# Exploring substitutions in a minibinder for alpha-ribazole-5'-phosphate phosphatase

The target is alpha-ribazole-5'-phosphate phosphatase from Acetobacteraceae.

Target sequence: MTVSLTRPAPQQTNQGNFLDTPQLAPGITRFWLIRHALVEQNARLRLYGALDVPLCPDSLIAQRPMYEALAARLPREAHWLVSPLSRTRRTAEAIQEAGYGPVPMDVEPALIEQNLGEWHNMPHQELPQHLRLAPHPFWSISATECPPGGESMLDVCGRVGVTLDRLAEAYEGQDIVAVSHGGAIRAALAHALRIHPETALHFSIQNLSLTILERLNEGWRVVTVNELPGI

Starting binder: GITLSEIKEDIKEYVKENYGLDVKRMFKGNFDDVDFFTVYPDDDDDDDEDDFIMVFVLPEDDEDSYTLSGYDVSEFK

Structure prediction before any mutation:
Amino acid sequence: MTVSLTRPAPQQTNQGNFLDTPQLAPGITRFWLIRHALVEQNARLRLYGALDVPLCPDSLIAQRPMYEALAARLPREAHWLVSPLSRTRRTAEAIQEAGYGPVPMDVEPALIEQNLGEWHNMPHQELPQHLRLAPHPFWSISATECPPGGESMLDVCGRVGVTLDRLAEAYEGQDIVAVSHGGAIRAALAHALRIHPETALHFSIQNLSLTILERLNEGWRVVTVNELPGI
Amino acid sequence: GITLSEIKEDIKEYVKENYGLDVKRMFKGNFDDVDFFTVYPDDDDDDDEDDFIMVFVLPEDDEDSYTLSGYDVSEFK
């Protein structure tokens, strides 16, 4: 159970204008999922998926106010997770440097992005020629399409879902900040809502956006999806 | 810089020139940080949402230019 009397500064503008704010049950584990910042332009020209590509330096500088907004928004007493890919650690570091302060981060392998297998480094415009299944209107690759040597989004939902359930047990009643990827966060939503991953590909998950999930007894509550910093 | 309105107008022109179709609506998708637009043509005989054109917006070295590359999903299969 979280002791609310020790929480910092509860004052928020327009707090009385939000009506869907149910009382939290004791022992609620809360996940604060952040999609990593924008990667360098050369990497964006090709399918990069699970490849370890770096952040865009200019975007990192230009988006300082967004990192400051995240630093102010995130809970002060949280366990921090990143994926194995450097872009998630660098994003987490930028948030901490922007006002949150240094906190140790653990690597959670299961929060890595969809493995695109043999399709890694393919120019985006060449992708449709390799698809076996009709493309998704918002994701390009249907949730059941499995790149050769890679994963489908159905596979991602399986590994992310198991991991979220495990982390909710391990960190019962605590806040978890996890910097992850667009596909993995959509998979987390699919798991939380018990919807097919194909449906979850309709969610927009922008770079630096915040998605909040709460573990309740054997279920989940989605608090926000794709919340942009500074709004 | 390039505005969303400018990109959308270029896409409408691209679709008209390459497919002979007018645009009913379009919206942005994103995969691996590359923007593409899902374009639904203005065709009274085709209300099926499975029939759309994917238009990739491919940045050039010049930050004020891009290449459009379309793929008509109806040609799939």
């Amino acid at each position: 159970m979280t002791v609310s009397l020790t929480r910092p500064a509860p004052q928020q503008t327009n707090q009385g204008n939000f009506l869907d704010t149910p009382q939290l049950a004791p022992g609620i584990t809360r996940f604060w999922l952040i999609r990593h910042a924008l990667v360098e332009q050369n990497a964006r020209l090709r399918l990069y998926g699970a490849l370890d590509v770096p952040l865009c330096p200019d975007s990192l500088i230009a988006q300082r106010p967004m990192y400051e907004a995240l630093a102010a928004r995130l809970p002060r007493e949280a366990h921090w997770l990143v994926s194995p890919l450097s872009r998630t650690r660098r994003t987490a570091e930028a948030i901490q440097e922007a006002g949150y302060g240094p906190v140790p981060m653990d690597v959670e392998p299961a929060l890595i992005e969809q493995n695109l297998g043999e399709w890694h480094n393919m120019p985006h415009q060449e992708l449709p020629q390799h698809l076996r299944l009709a493309p998704h209107p918002f994701w390009s690759i249907s949730a059941t399409e499995c790149p050769p040597g890679g994963e489908s989004m159905l596979d991602v939902c399986g590994r992310v879902g198991v991991t979220l359930d495990r982390l909710a047990e391990a960190y019962e009643g605590q806040d978890i900040v996890a910097v992850s990827h667009g596909g993995a966060i959509r998979a987390a939503l699919a798991h939380a809502l018990r919807i097919h991953p194909e449906t979850a590909l309709h969610f927009s998950i922008q770079n630096l956006s915040l998605t909040i999930l709460e573990r309740l007894n054997e279920g989940w509550r989605v608090v926000t999806v794709n919340e942009l910093p500074g709004i | 810089g390039i505005t969303l309105s400018e990109i959308k107008e270029d896409i409408k022109e691209y679709v008209k020139e390459n497919y002979g179709l007018d645009v009913k609506r379009m919206f942005k998708g994103n995969f691996d940080d590359v923007d593409f637009f899902t374009v639904y043509p203005d065709d009274d005989d085709d209300d099926d949402e499975d029939d759309f054109i994917m238009v990739f917006v491919l940045p050039e070295d010049d930050e004020d230019s891009y290449t459009l590359s379309g793929y008509d999903v109806s040609e799939f299969k």

All structures and binding outcomes here are computed predictions, not measurements.

## F27→R and F56→M

Q: With the starting binder as the baseline, what do F27→R in its first strand and F56→M in its third do?

A: Predicted binding is essentially unchanged, so the baseline stays. R27 rests against target F138 as F27 did, suggesting that no ring is needed there. M56 keeps contact with target H124 and P128 but loses Q125.

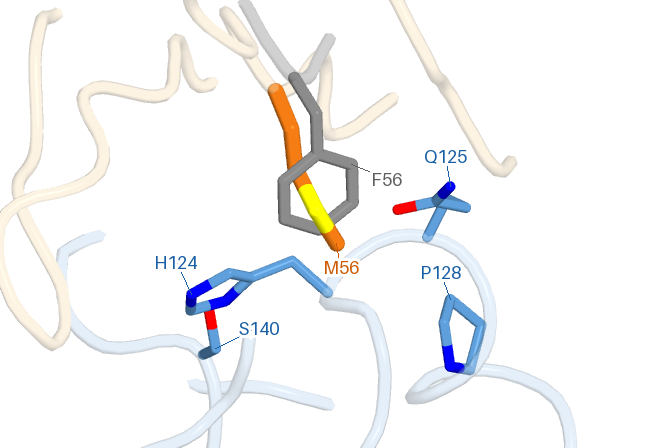
F56→M near target H124, Q125 and P128, with the old side chain gray, the new one orange and target residues blue. These views use one predicted model apiece and draw its polar contacts as dashes; a bond that most other predictions lack is treated as absent in the text.

## F27→D and M54→R

Q: What if F27→D is paired with M54→R in strand 3?

A: This candidate is predicted to improve binding and becomes the baseline. D27 still touches target F138. Where M54 lay against target P135, R54 hydrogen-bonds to the backbone of H136 and P137. Arginine is a good donor for backbone carbonyls, which may outweigh some packing lost elsewhere, though neither substitution is tested alone.

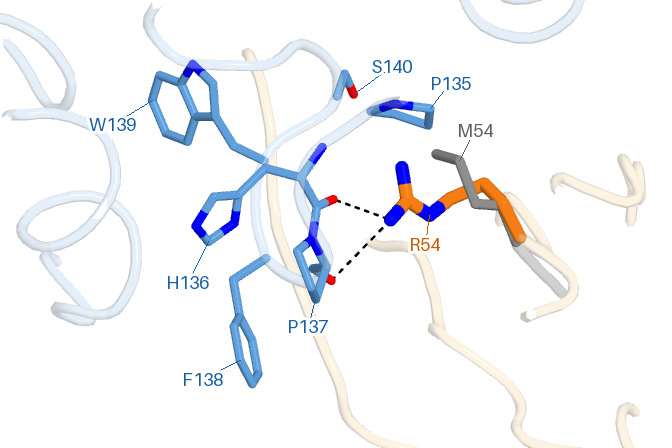
M54→R beside target P135, H136 and P137.

## F36→L and F76→H

Q: How does the binder fare with F36→L in strand 2 and F76→H in the terminal loop?

A: The predicted effect is negative, and both are dropped. L36 keeps target F138 but trades W139 for S140. F76 spanned target L131 through A134, whereas the more polar H76 reaches only L131. Either loss of hydrophobic contact could contribute.

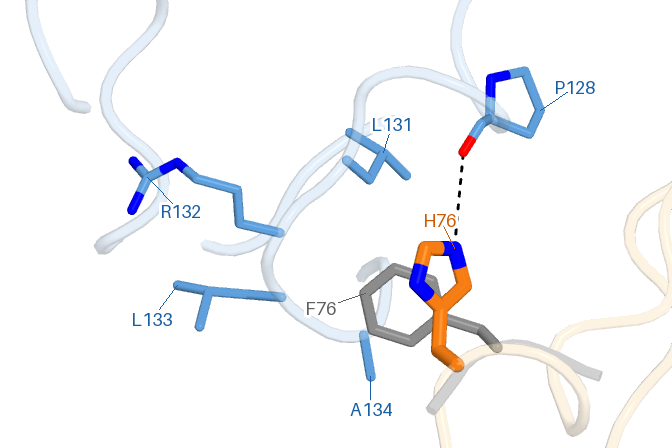
F76→H beside target L131, R132, L133 and A134.

## F36→L

Q: What does F36→L do by itself?

A: It is predicted to impair binding severely, so F36 stays. Leucine gives up target F138 and W139 and only grazes S140. Binder F31 and D32 also lose contacts, and D32 sits near the like-charged target E113. The ring therefore seems to help seat its neighbours. The contacts do not explain why adding F76→H softens the loss.

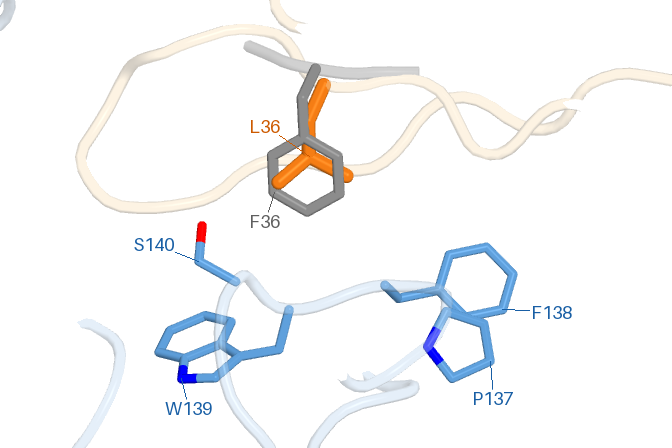
F36→L near target F138, W139 and S140.

## D27→G and Y40→R

Q: What follows from D27→G in strand 1 with Y40→R in strand 2?

A: The pair is disfavored by the calculation and set aside. G27 retains little contact with target F138, while R40, like Y40, only brushes target P137. Lost packing or glycine's poor fit in a strand may be responsible, but R40 cannot be excluded.

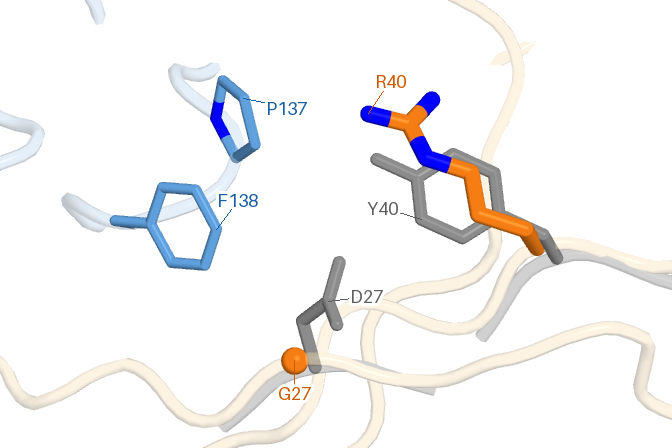
D27→G and Y40→R with target P137 and F138.

## F36→M and L58→A

Q: How do F36→M and the strand 3 substitution L58→A compare with the baseline?

A: They are predicted to diminish binding and are not kept. M36 touches target W139 but not F138, and the short A58 no longer reaches target Q125. Binder D32 again approaches target E113, hinting that flexible methionine shares some of leucine's shortcomings.

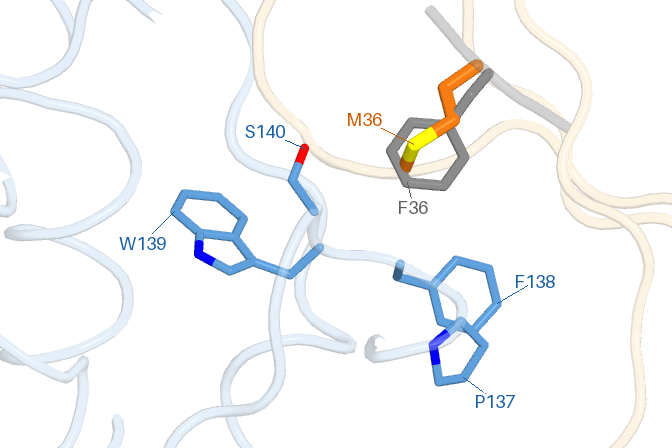
F36→M near target F138 and W139.

## D27→S and F31→Y

Q: What happens when strand 1 takes both D27→S and F31→Y?

A: The predicted effect is strongly negative, and the baseline stands. The candidate cannot be placed reliably, so its contacts are unknown. In the baseline, D27 touches target F138, and F31 nestles among target L47, L116, W139 and S140. That largely hydrophobic site may not accept a hydroxyl, although S27 could also matter.

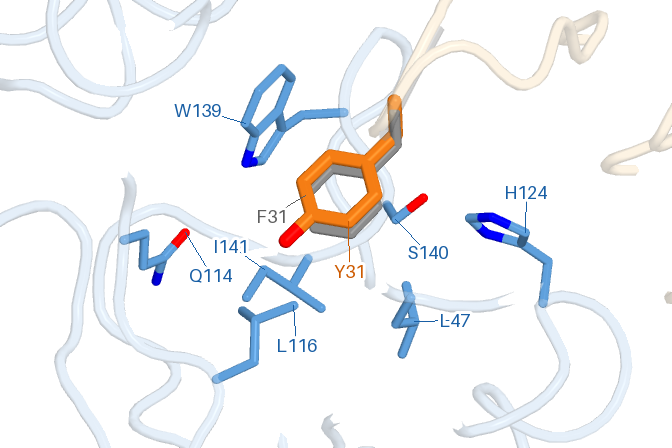
F31→Y with target L47, L116, W139 and S140.

## F56→Y and E75→R

Q: What about F56→Y in strand 3 with E75→R in the terminal loop?

A: The pair is predicted to boost binding, and both join the baseline. Y56 stays against target H124 and exchanges packing with Q125 and P128 for a hydrogen bond to S140. E75 had no lasting contact, but R75 lies against target P128 and bonds to its backbone. Binder R54 also gains a bond to the backbone of target W139. Both new side chains find polar partners, so either may help.

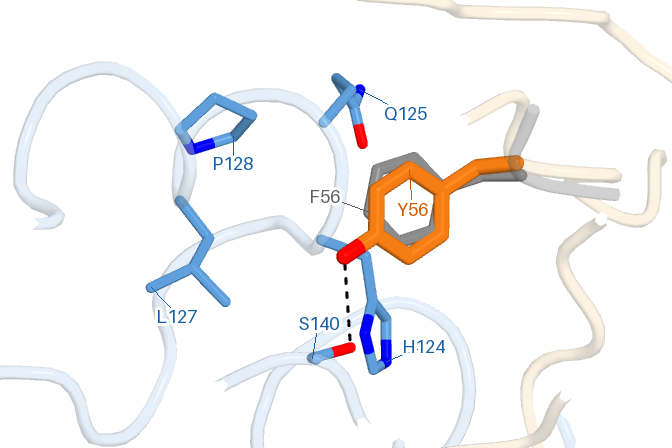
F56→Y among target H124, Q125, P128 and S140.

## N30→I and F76→M

Q: Where do N30→I in strand 1 and F76→M in the terminal loop lead?

A: They are strongly disfavored by the calculation and discarded. No dependable bound arrangement emerges. N30 only skimmed target R35, F138 and W139, while F76 covered target L131 through P135. A nonpolar group near arginine and the loss of a broad ring are both plausible causes.

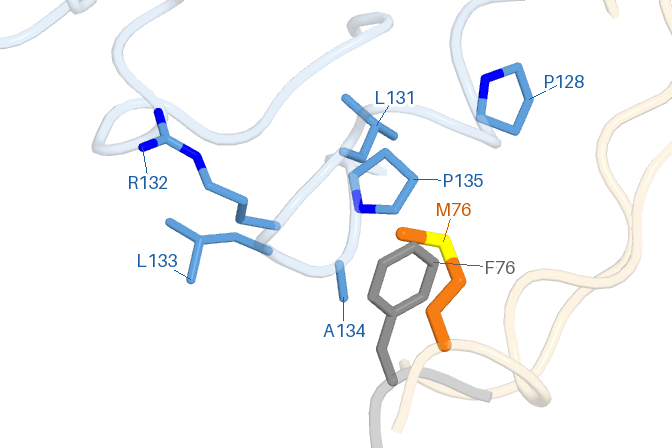
F76→M with the target stretch from L131 to P135.

## V34→K and Y71→P

Q: What is the effect of V34→K in strand 2 plus Y71→P in strand 4?

A: Predicted binding is greatly impaired, so neither is retained. The binder's position becomes uncertain. V34 touched target R44 and H124, and Y71 touched target P128 and P135. Lysine might be repelled by R44, while proline, lacking a backbone NH, might disrupt the strand.

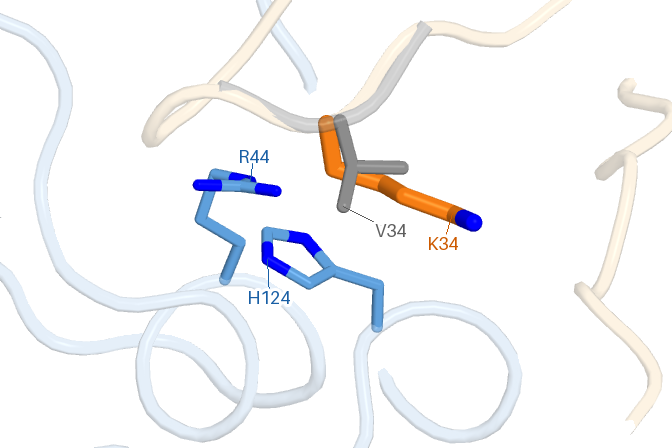
V34→K with target R44 and H124.

## D32→Y and R75→V

Q: How do the loop substitutions D32→Y and R75→V play out?

A: They are predicted to diminish binding sharply, leaving the baseline as it is. The modelled complex is too uncertain to show new contacts. D32 bonded to the backbone of target Y48 and G49, where tyrosine may be too bulky. Valine's side chain cannot reproduce the bond from R75 to target P128.

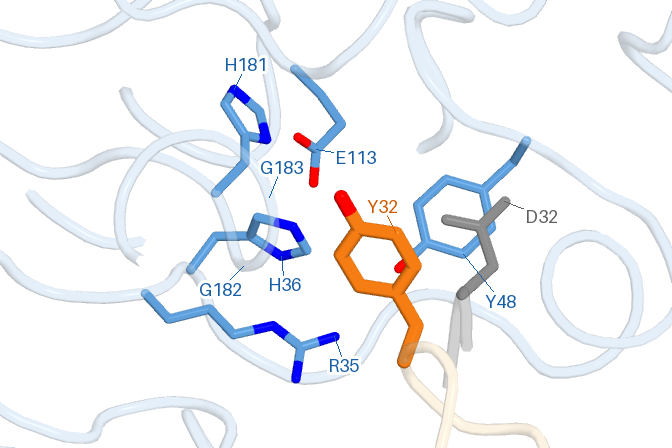
D32→Y, laid onto the earlier design's pose, near target R35, Y48 and E113.

## N30→D

Q: What does N30→D alone do in strand 1?

A: The predicted effect is positive, and D30 enters the baseline. A marginal contact with target R35 becomes a salt bridge. Aspartate is about the size of asparagine, so its charge is the likely reason. Binder D33 also gains a bond to the backbone of target V39, while binder R54 loses its bond to target W139.

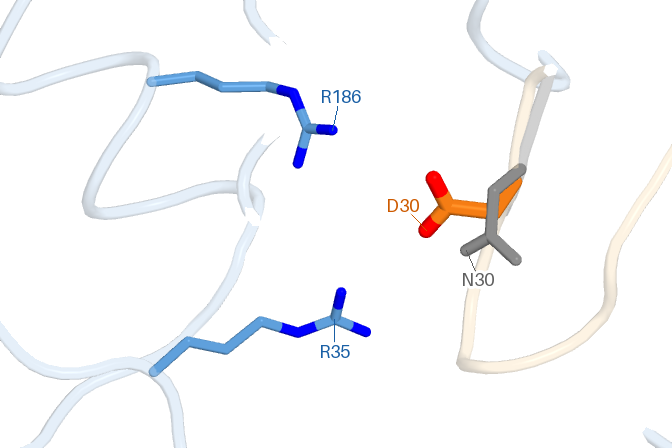
N30→D with target R35 and R186.

## V34→T and F36→V

Q: What if strand 2 carries V34→T and F36→V?

A: This candidate is predicted to impair binding and is dropped. T34 replaces packing against target R44 and H124 with a bond to the R44 backbone. V36 loses steady contact altogether, and binder F31 parts from target L47, L116 and S140. New contacts at binder D30 apparently cannot offset the lost aromatic packing.

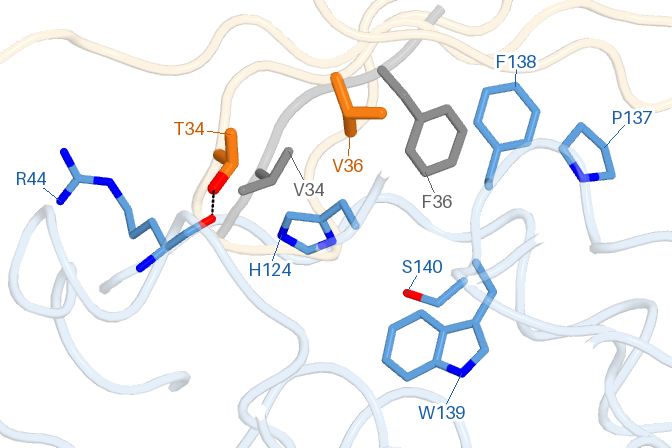
V34→T and F36→V with target R44, H124, F138 and W139.

## V34→L and V73→T

Q: And V34→L together with V73→T in the terminal loop?

A: The pair is favored by the calculation and carried forward. L34 touches target H124 but no longer R44, and T73 meets target P135 as V73 did. These contacts do not explain the gain.

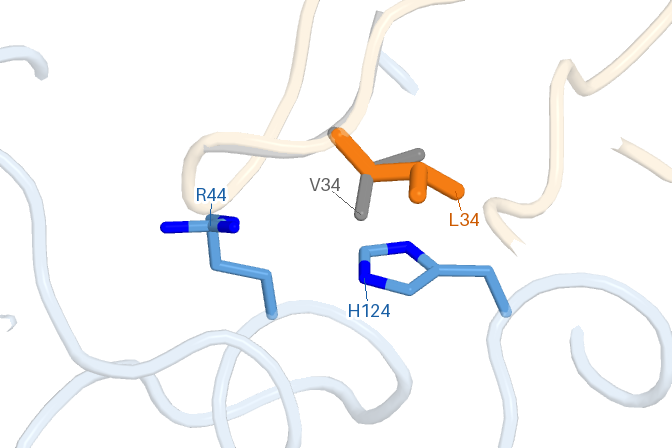
V34→L with target R44 and H124.

## D33→Y and E60→G

Q: What comes of D33→Y and E60→G, both in loops?

A: The predicted effect is heavily negative, and the baseline remains. No trustworthy placement is found. D33 formed a salt bridge with target R35 and hydrogen bonds to Y48, N207 and the V39 backbone, a network that tyrosine is unlikely to preserve. E60 bonded to target Q41 through its own backbone, which glycine retains, although added flexibility could hurt.

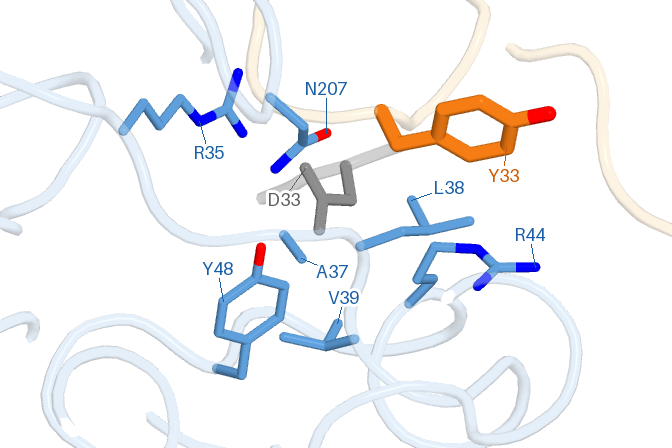
D33→Y with target R35, V39, Y48 and N207.

## The resulting design

The best design carries F27→D, N30→D, V34→L, M54→R, F56→Y, V73→T and E75→R. It is predicted to bind far better than the start, with a confidently modelled interface.

Final binder: GITLSEIKEDIKEYVKENYGLDVKRMDKGDFDDLDFFTVYPDDDDDDDEDDFIRVYVLPEDDEDSYTLSGYDTSRFK

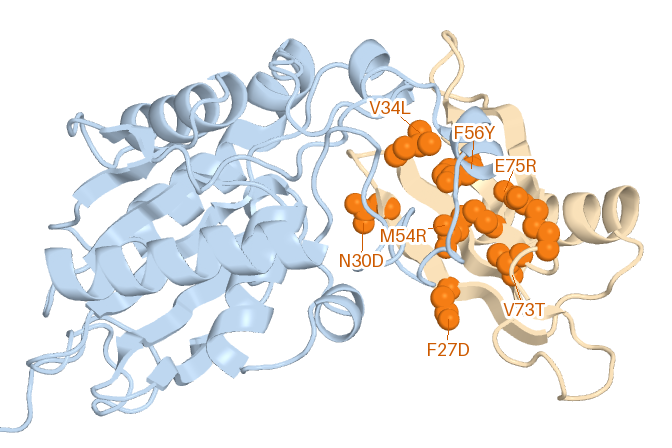
The final complex, with the target pale blue, the binder pale orange and side chains that differ from the start as orange spheres.

## What this target wants

The predictions favor phenylalanine at binder positions 31, 36 and 76, facing target L47 and L116, F138 and W139, and L131 through P135, respectively. The evidence is firmest for F36, the only one of these changed alone.

They also favor small acidic residues: D30 and D33 pair with target R35, and D32 bonds to the backbone of target Y48 and G49. Hydrogen-bond donors R54, Y56 and R75 appear to suit the target stretch from P128 to S140, and a nonpolar side chain appears to suit position 34, though these lessons come from paired substitutions.

Candidates fare worse in the calculation when they lose the rings at binder positions 36 or 76, put tyrosine at 31, 32 or 33, place lysine near target R44, or introduce glycine or proline into a strand.